# Mutating an antibody Fv against an Alphaproteobacteria toxin

The target is a toxin from Alphaproteobacteria: MSEYRLTQDADDDLLKLFLYGFETFGLAQAEAYRQDMTRCFQLLADNPRLGRKADEFAPGARRHEHANHVIFYDEQRDGVLIIGIVHERSLRRLGGAKTDR

The starting Fv has a heavy chain (HC) and a light chain (LC), each numbered sequentially: VH: QVQLVQSGAEVKKPGASVKVSCKASGYINGLFLLNWMRQAPGQGLEWMGWINPNYAKPTYADKFQGRVTFTLDTSISTAYMELSRLRSDDTAVYYCAREDLLFLRTGYWGQGTLVTVSS VL: DVVMTQSPLSLPVTLGQPASISCRSSQSLVDSKGDSFLHWYLQKPGQSPQLLIYLASNRASGVPDRFSGSGSGTDFTLKISRVEAEDVGVYYCMQNFQSPDTFGQGTKLEIK

Modelled complex:
């Protein structure tokens, strides 16, 4: 299997998301969503070009929607580097999520 | 721990321009928007717009479109807000603030920059 | 634009007593997933605004649990269960659901 890694920022995003889910929906739901998210990271590692180009980041950045979040990542030689997780509504605020670079 | 440090107070005449700086210190990586707000003396907060630091794309509130410009100098982790054709009712404290895109919340604010416009 | 209307605009409170501030939006702030994009800020005298509550009901880091937010859609409430001297300042609600971002007029909380 190809590998995924998280930047410090992405790891912090995942933690914040888990804590939010725990406070809002309880441990079981927060844990299930975290597991689904990490399965999605592995899917991206196995299929690095699955996400759409996300030119608002460094060259080669891509984004993939998962539930009500968007995963931002870079292609790597043997997988992907997860660089951030944002709320889906943030695409509207980013304004240029679809723009080619 | 993120800190936003803004440039000092300024006194301007009507018709001039002002450029306020906002320097980030500490941990600044990740996905965020840098917002600009202002607050006239004794008044409430007014949103001016934001800039996406990842590719320097600004969004301006309609009220300021054509008079305000947001820019970045990423080499020194500094954002700028320039407001032109100043009027006396532009007298305000101007704030930069960092918005977290995971929760769309604005948790880090600069200390504010007083801009006084008087003849 | 979404108009944010706060009530009351002036709130004198006896130290140790509860306080409640209302915020109404002219349009719904709830998305299809049930999140309300309504946030509360406190501006203490001489300071920058500080985030208290995000997404209607979640306390920001370091905010005491005597602060709570509730509401969904168009009607929102900030409550302080027991007012302390450090709670003096102006409280703002803010929405970032629809551009432009807009603030309420502010509620000035004072100890009487």
């Amino acid at each position: 299997m190809s590998e995924y890694r998280l930047t410090q920022d992405a790891d912090d995003d995942l933690l914040k998301l888990f804590l939010y889910g725990f406070e809002t929906f309880g441990l079981a739901q927060a844990e299930a969503y975290r597991q689904d998210m990490t399965r999605c990271f592995q899917l991206l590692a196995d299929n690095p070009r699955l996400g759409r180009k996300a030119d608002e980041f460094a060259p080669g950045a891509r984004r993939h929607e998962h539930a009500n979040h968007v995963i931002f990542y870079d292609e790597q030689r043997d997988g992907v580097l997860i660089i951030g997780i944002v709320h889906e509504r943030s695409l509207r605020r980013l304004g240029g999520a679809k723009t080619d670079r | 721990q993120v800190q936003l440090v803004q440039s000092g107070a300024e006194v301007k005449k009507p018709g001039a321009s002002v450029k306020v700086s906002c320097k980030a210190s500490g941990y600044i990586n990740g996905l965020f928007l840098l917002n600009w707000m202002r607050q006239a003396p004794g008044q409430g907060l007014e949103w001016m717009g934001w800039i996406n630091p990842n590719y320097a794309k600004p969004t301006y509130a309609d009220k300021f479109q054509g008079r305000v410009t947001f820019t970045l100098d990423t080499s020194i982790s500094t954002a700028y807000m320039e407001l032109s054709r100043l009027r006396s009712d532009d007298t305000a404290v101007y704030y930069c603030a960092r918005e977290d895109l995971l929760f769309l919340r604005t948790g880090y604010w600069g200390q504010g920059t007083l801009v006084t416009v008087s003849s | 634009d979404v108009v944010m209307t706060q009530s009351p605009l002036s709130l004198p409170v006896t130290l140790g007593q509860p306080a409640s501030i209302s915020c109404r939006s002219s349009q719904s702030l709830v998305d299809s997933k049930g999140d309300s994009f309504l946030h509360w800020y406190l501006q203490k005298p001489g300071q920058s605004p500080q985030l208290l509550i995000y997404l209607a009901s979640n306390r920001a880091s370091g905010v005491p649990d005597r602060f709570s937010g509730s509401g969904s859609g168009t009607d929102f409430t900030l409550k302080i269960s027991r007012v302390e001297a450090e709670d003096v300042g102006v409280y703002y609600c803010m929405q970032n659901f629809q551009s432009p971002d807009t603030f309420g007029q502010g509620t000035k909380l004072e100890i009487k």

All structures and binding changes here are computational predictions, not measurements.

## 1. HC L31 and HC Y55

The mutations are L to M at HC position 31 and Y to F at HC position 55. The leucine rests on target F72, G84 and V86, and the tyrosine on E56. Is it correct to say that this mutant outperforms the starting design?

Correct; it is predicted to bind better and becomes the running best. HC M31 keeps target F72 and V86, while HC F55 settles against F57 and A58. Losing the hydroxyl may suit that nonpolar patch, though either mutation could be responsible.

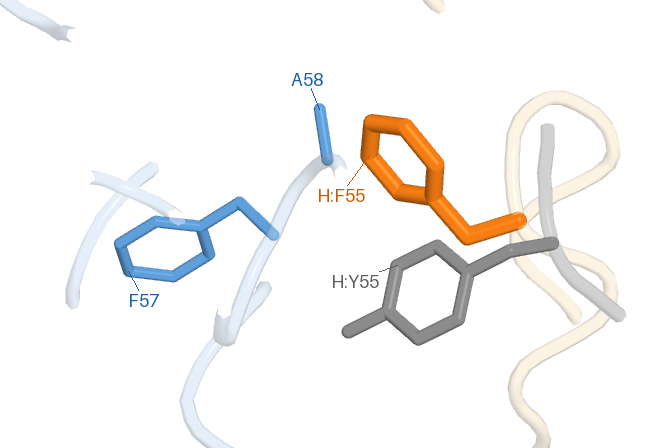
Y to F at HC position 55 beside target F57 and A58, with the old side chain in gray overlaid on the new pose, the new one in orange and the target in blue. Here and below, any dashes link polar atoms that lie close in one sampled model; a bond that most other predictions lack is treated as absent in the text.

## 2. HC Y27 and HC W50

HC Y27 hydrogen-bonds to target Q8 and D12, and HC W50 lies against R93 and L94. Would Y to M at HC position 27 and W to Y at HC position 50 be worth keeping?

No, predicted binding declines. HC M27 finds no stable partner, while HC Y50 stays against target R93 and bonds to its backbone. The lost polar contacts or the smaller ring may outweigh that new bond.

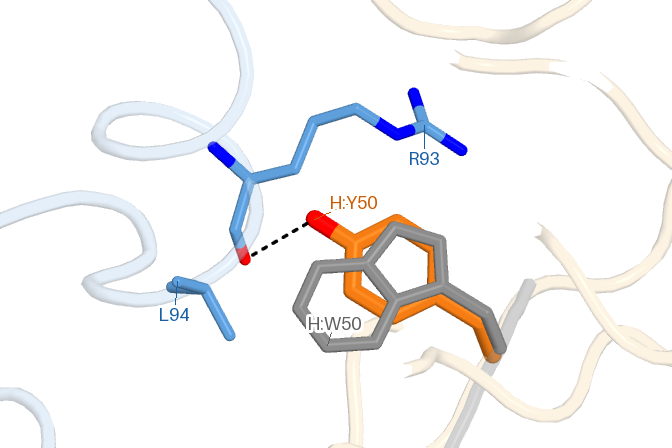
W to Y at HC position 50, with target R93 and L94.

## 3. HC N29 and HC F103

HC N29 hydrogen-bonds to target D12, and HC F103 covers K16, L17 and Y20. Is binding lost with N to F at HC position 29 and F to L at HC position 103?

No, it is predicted to stay about the same, and the running best stands. In a shifted pose, HC F29 meets target D12 and bonds through its backbone to K16, while HC L103 keeps only Y20. The mutations may each be neutral, or they may cancel.

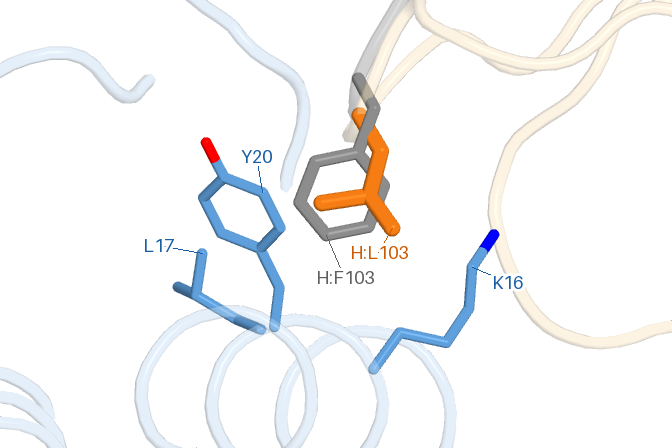
F to L at HC position 103, with target K16, L17 and Y20.

## 4. HC P58 and LC F37

HC P58 has no lasting contact with the target, while LC F37 leans on target H87 and R89. Is P to T at HC position 58, together with F to Y at LC position 37, harmful or helpful?

Very helpful, according to the prediction, and this becomes the running best. HC T58 still has no steady partner and LC Y37 only grazes target R89, so their own contacts do not explain the gain. It may come from a shift in pose, which brings HC I28 onto target D12 and K16 and lets the HC N29 backbone bond to K16.

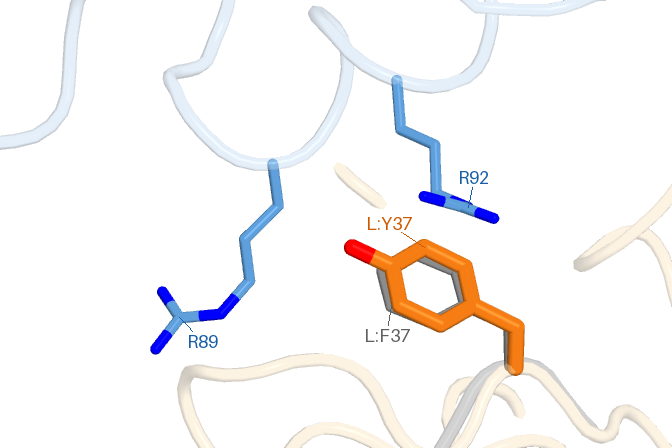
F to Y at LC position 37, overlaid on the new pose, with target R89 and R92.

## 5. HC L104

HC L104 sits against target H87 and R89. Does the mutant with L to K at HC position 104 lose affinity?

Yes, predicted affinity falls sharply. The lysine only brushes target S90 and R93, and HC I28 leaves D12 and K16. A positive charge is probably unwelcome near target R89 and R93, and the leucine's packing is lost too.

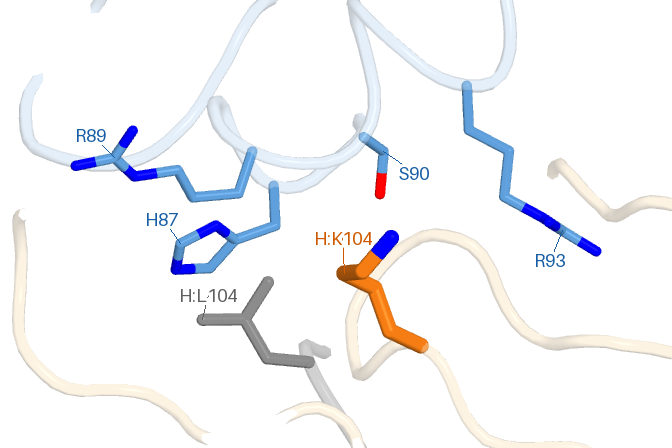
L to K at HC position 104, with target H87, R89, S90 and R93.

## 6. HC K57 and LC D101

HC K57 bonds to the backbone of target E56 and touches F57, while LC D101 forms a salt bridge with R93. Does K to W at HC position 57, with D to Y at LC position 101, outperform the running best?

No, it is predicted to underperform by a wide margin. The pose moves, HC W57 lies on target G95 and G96, and LC Y101 hydrogen-bonds to R93. Giving up the salt bridge is a plausible cost, though the bulky tryptophan may also contribute.

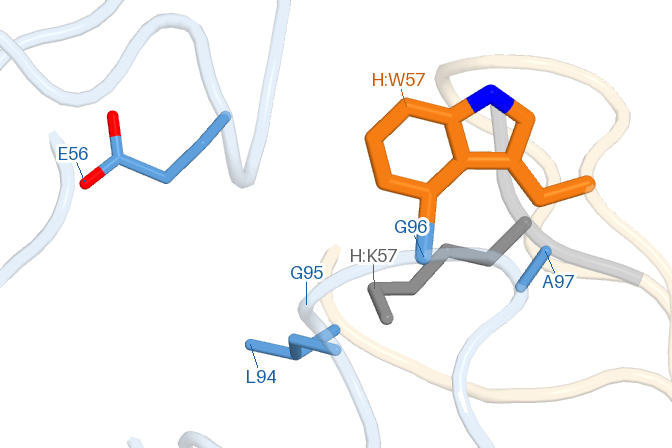
K to W at HC position 57, overlaid on the new pose, with target E56 and L94 to A97.

## 7. HC N29 and LC S99

The HC N29 backbone bonds to target K16, and LC S99 has no regular partner. Would N to K at HC position 29 and S to F at LC position 99 be worth adopting?

No, modelled binding declines steeply. LC F99 reaches target A97 and K98, but the pose shifts, HC K29 merely skims D9, and HC I28 loses D12 and K16. The lysine may be repelled by target K16, or the new ring may pull the Fv out of place.

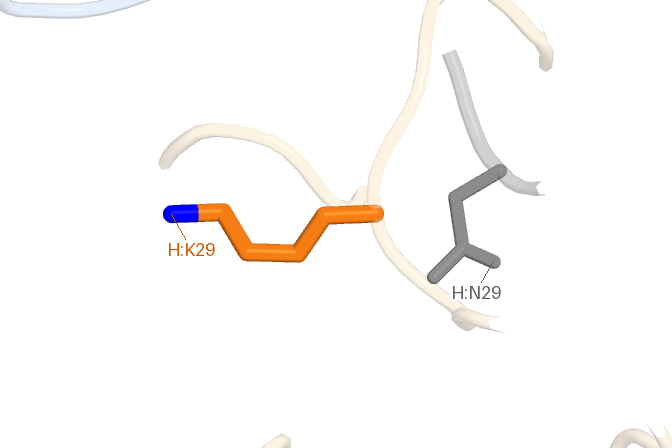
N to K at HC position 29, overlaid on the new pose, with no target residue near enough to draw.

## 8. HC G30 and HC N52

HC G30 lightly touches target D9, D12, D13 and K16, and HC N52 rests on L94. Is binding lost with G to N at HC position 30 and N to F at HC position 52?

Yes, computed binding declines. HC F52 keeps target L94 and the HC N30 backbone bonds to D9, but HC I28 and HC N29 let go of K16. Adding a side chain at the glycine may rearrange this loop along the target helix.

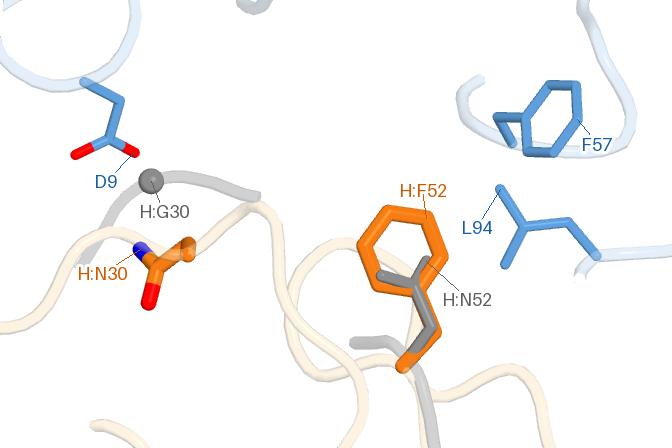
G to N at HC position 30 and N to F at HC position 52, overlaid on the new pose, with target D9, F57 and L94.

## 9. HC G30 and HC W50

HC G30 skims the target helix between D9 and K16, and HC W50 lies against target R93. Is G to H at HC position 30, with W to L at HC position 50, harmful or helpful?

Very harmful, the prediction suggests. HC H30 hydrogen-bonds to target D9, but its loop again loses contacts with D12 and K16, and HC L50 hardly reaches R93. Added bulk at one site and lost bulk at the other could both matter.

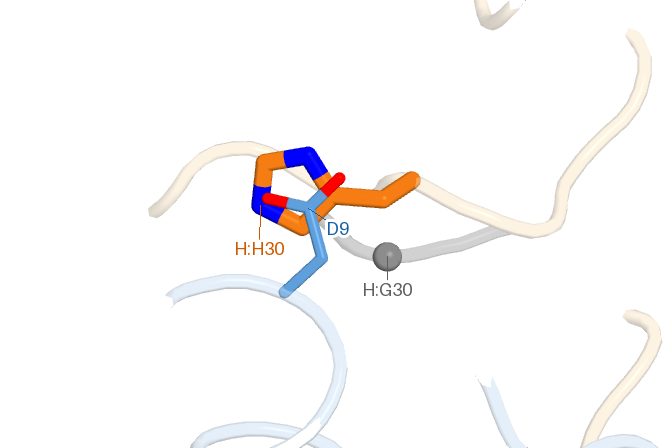
G to H at HC position 30, overlaid on the new pose, with target D9.

## 10. HC L102 and LC D101

HC L102 nestles among target D13, K16, L17, I85 and V86, and LC D101 pairs with R93. Does L to V at HC position 102, with D to E at LC position 101, cost affinity?

Yes, much of the predicted affinity is lost. LC E101 preserves the salt bridge, but HC V102 reaches only target D13 and L17. Valine seems too short for this pocket, although the longer acid may carry its own cost.

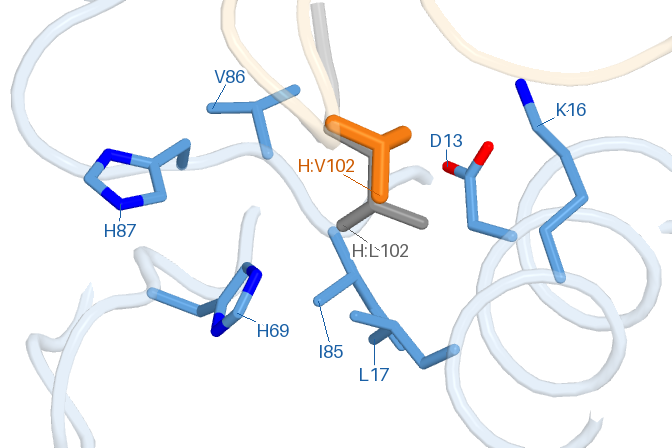
L to V at HC position 102, with target D13, K16, L17, H69 and I85 to H87.

## 11. HC Y27 and HC G30

HC Y27 grazes target K16, and HC G30 sits lightly on the same helix. Is it correct that Y to Q at HC position 27, with G to N at HC position 30, outperforms the running best?

Incorrect; it is predicted to bind far more weakly. HC Q27 holds nothing steadily, while HC N30 meets target D13 and bonds to K16, which loses its bond to the HC N29 backbone. That exchange may be a poor one, and removing the tyrosine may add to it.

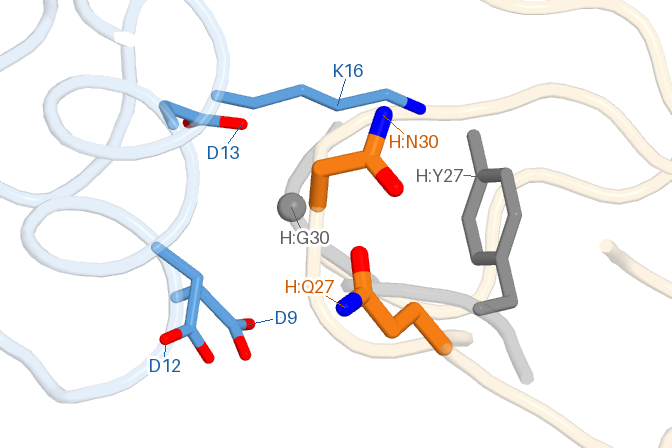
G to N at HC position 30 and Y to Q at HC position 27, with target D9, D12, D13 and K16.

## 12. HC W50 and HC L104

HC W50 contacts target R93, and HC L104 contacts H87 and R89. Would W to D at HC position 50 and L to T at HC position 104 be worth keeping?

No, expected binding drops greatly. This is despite a salt bridge from HC D50 to target R93 and hydrogen bonds from HC T104 to R89 and S90. Polar groups must shed water to pair up, so these bonds probably fail to repay the lost hydrophobic bulk.

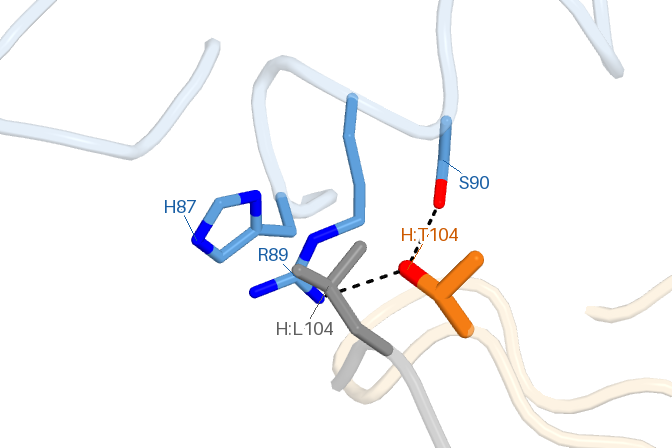
L to T at HC position 104, with target H87, R89 and S90.

## 13. HC N29

HC N29 holds target K16 through a backbone hydrogen bond. Is binding lost with N to D at HC position 29?

Yes, binding is predicted to decline. The aspartate touches target K16 without that bond, and HC I28 slips off D12 and K16. The nearby target acids D12 and D13 may disfavor another negative charge.

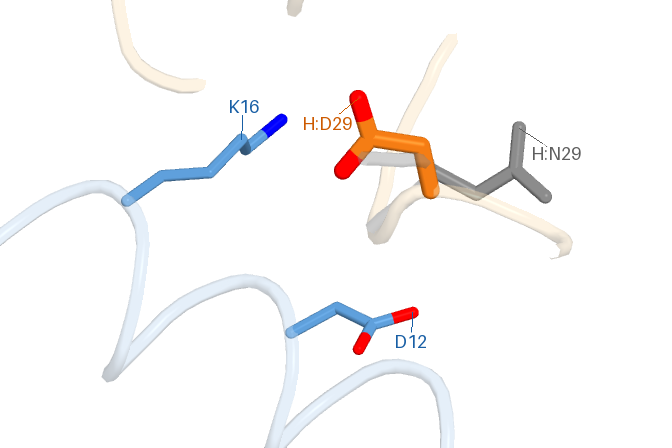
N to D at HC position 29, with target D12 and K16.

## 14. HC W50

HC W50 rests against target R93. Is W to Q at HC position 50 harmful or helpful?

Strongly harmful, as modelled. Glutamine scarcely reaches target R93, the pose shifts, and HC I28 and HC N29 lose their hold on K16. Every mutant with a smaller residue here has fared worse, suggesting that the large ring supports the overall fit.

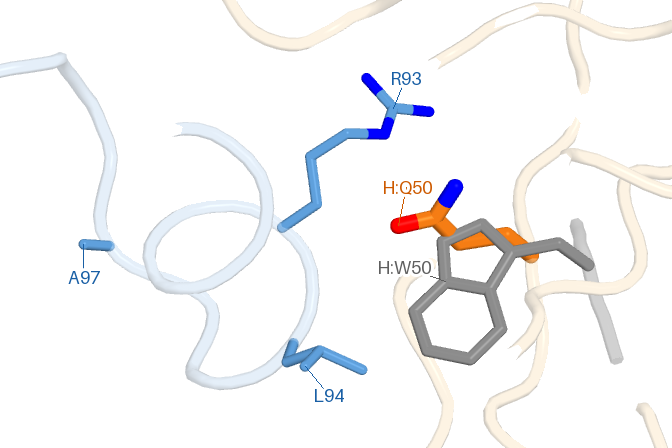
W to Q at HC position 50, with target R93, L94 and A97.

## 15. HC I28 and LC S99

HC I28 lies across target D12, L15 and K16, while LC S99 has no stable contact. Does the mutant with I to T at HC position 28 and S to D at LC position 99 lose affinity?

Yes, computed affinity falls. HC T28 only brushes target D12, and LC D99 only brushes K98. Threonine probably covers the helix less well than isoleucine, but its effect cannot be separated from the aspartate's.

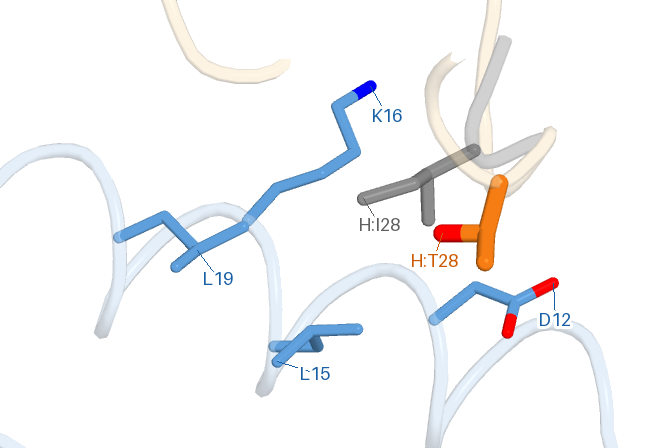
I to T at HC position 28, with target D12, L15, K16 and L19.

## 16. LC S99

LC S99 makes no persistent contact with the target. Is it correct to say that S to P at LC position 99 outperforms the running best?

Incorrect; its predicted binding is far weaker. The proline grazes target G96, while HC I28 loses D12 and K16 and HC N52 loses L94. Local contacts explain little, but proline's rigid backbone may reshape the LC loop and disturb the fit elsewhere.

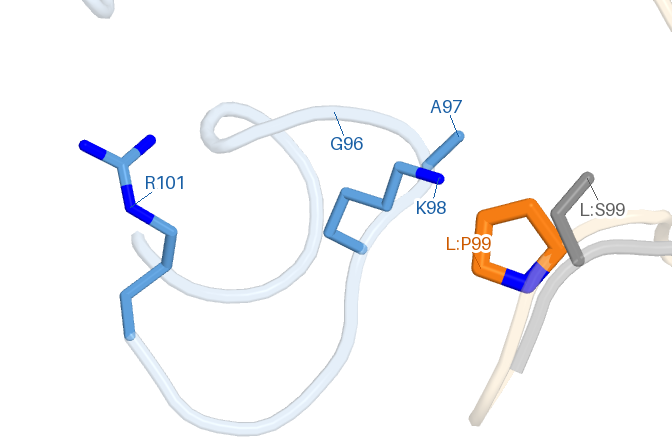
S to P at LC position 99, with target G96, A97, K98 and R101.

## 17. HC F103

HC F103 spans target K16, L17 and Y20. If F to L at HC position 103 were adopted alone, would it be worth keeping?

Yes, predicted binding improves, and this becomes the running best. HC L103 keeps target K16 and Y20, and HC L102 gains H69, although HC W50 comes off R93. The smaller side chain may let the loop settle more closely. In mutant 3, the accompanying mutation or the different background may have hidden this benefit.

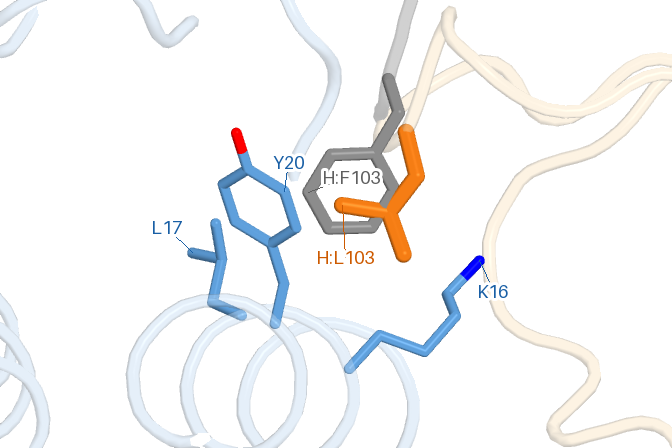
F to L at HC position 103, with target K16, L17 and Y20.

## What the target wants

The best design combines mutants 1, 4 and 17 and is predicted, with a confidently modelled interface, to bind far better than the start: VH: QVQLVQSGAEVKKPGASVKVSCKASGYINGMFLLNWMRQAPGQGLEWMGWINPNFAKTTYADKFQGRVTFTLDTSISTAYMELSRLRSDDTAVYYCAREDLLLLRTGYWGQGTLVTVSS VL: DVVMTQSPLSLPVTLGQPASISCRSSQSLVDSKGDSYLHWYLQKPGQSPQLLIYLASNRASGVPDRFSGSGSGTDFTLKISRVEAEDVGVYYCMQNFQSPDTFGQGTKLEIK

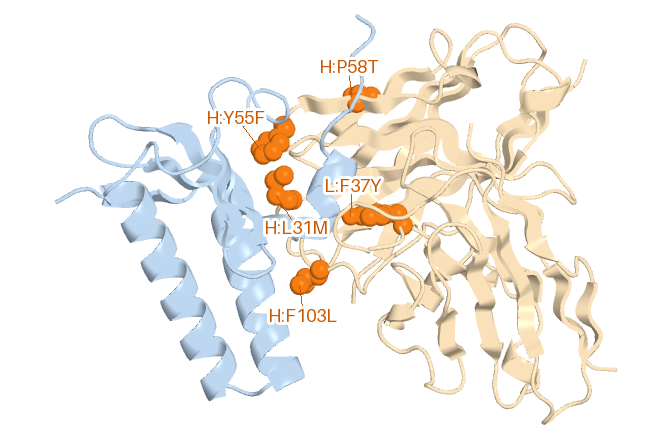
The final complex, with the target in pale blue, the binder in pale orange and side chains that differ from the start as orange spheres.

The predictions favor a hydrophobic center, with leucines at HC positions 101 to 104 covering the target around K16, L17, Y20 and I85 to S90. Beside them, HC M31 meets target G84 and V86, and HC F55 covers F57, A58, F72, I83 and L94. Leucine does better than phenylalanine at HC position 103 and far better than lysine at HC position 104.

Around this center, the favored design pairs charges: HC E99 and LC D101 with target R93, HC D100 with K16, LC D35 with R89, and LC K33 with E88. It also holds hydrophobic HC I28, neutral HC N29 and small HC G30 against the target helix from D12 to K16, a grip that loosens in most of the losing mutants.

Some preferences seem indirect: a large aromatic at HC position 50, serine at LC position 99, and HC T58 with LC Y37, tested only as a pair. The predictions argue against trading hydrophobic bulk for polar bonds, shortening HC L102, enlarging HC G30, putting a charge at HC position 29, or placing proline at LC position 99.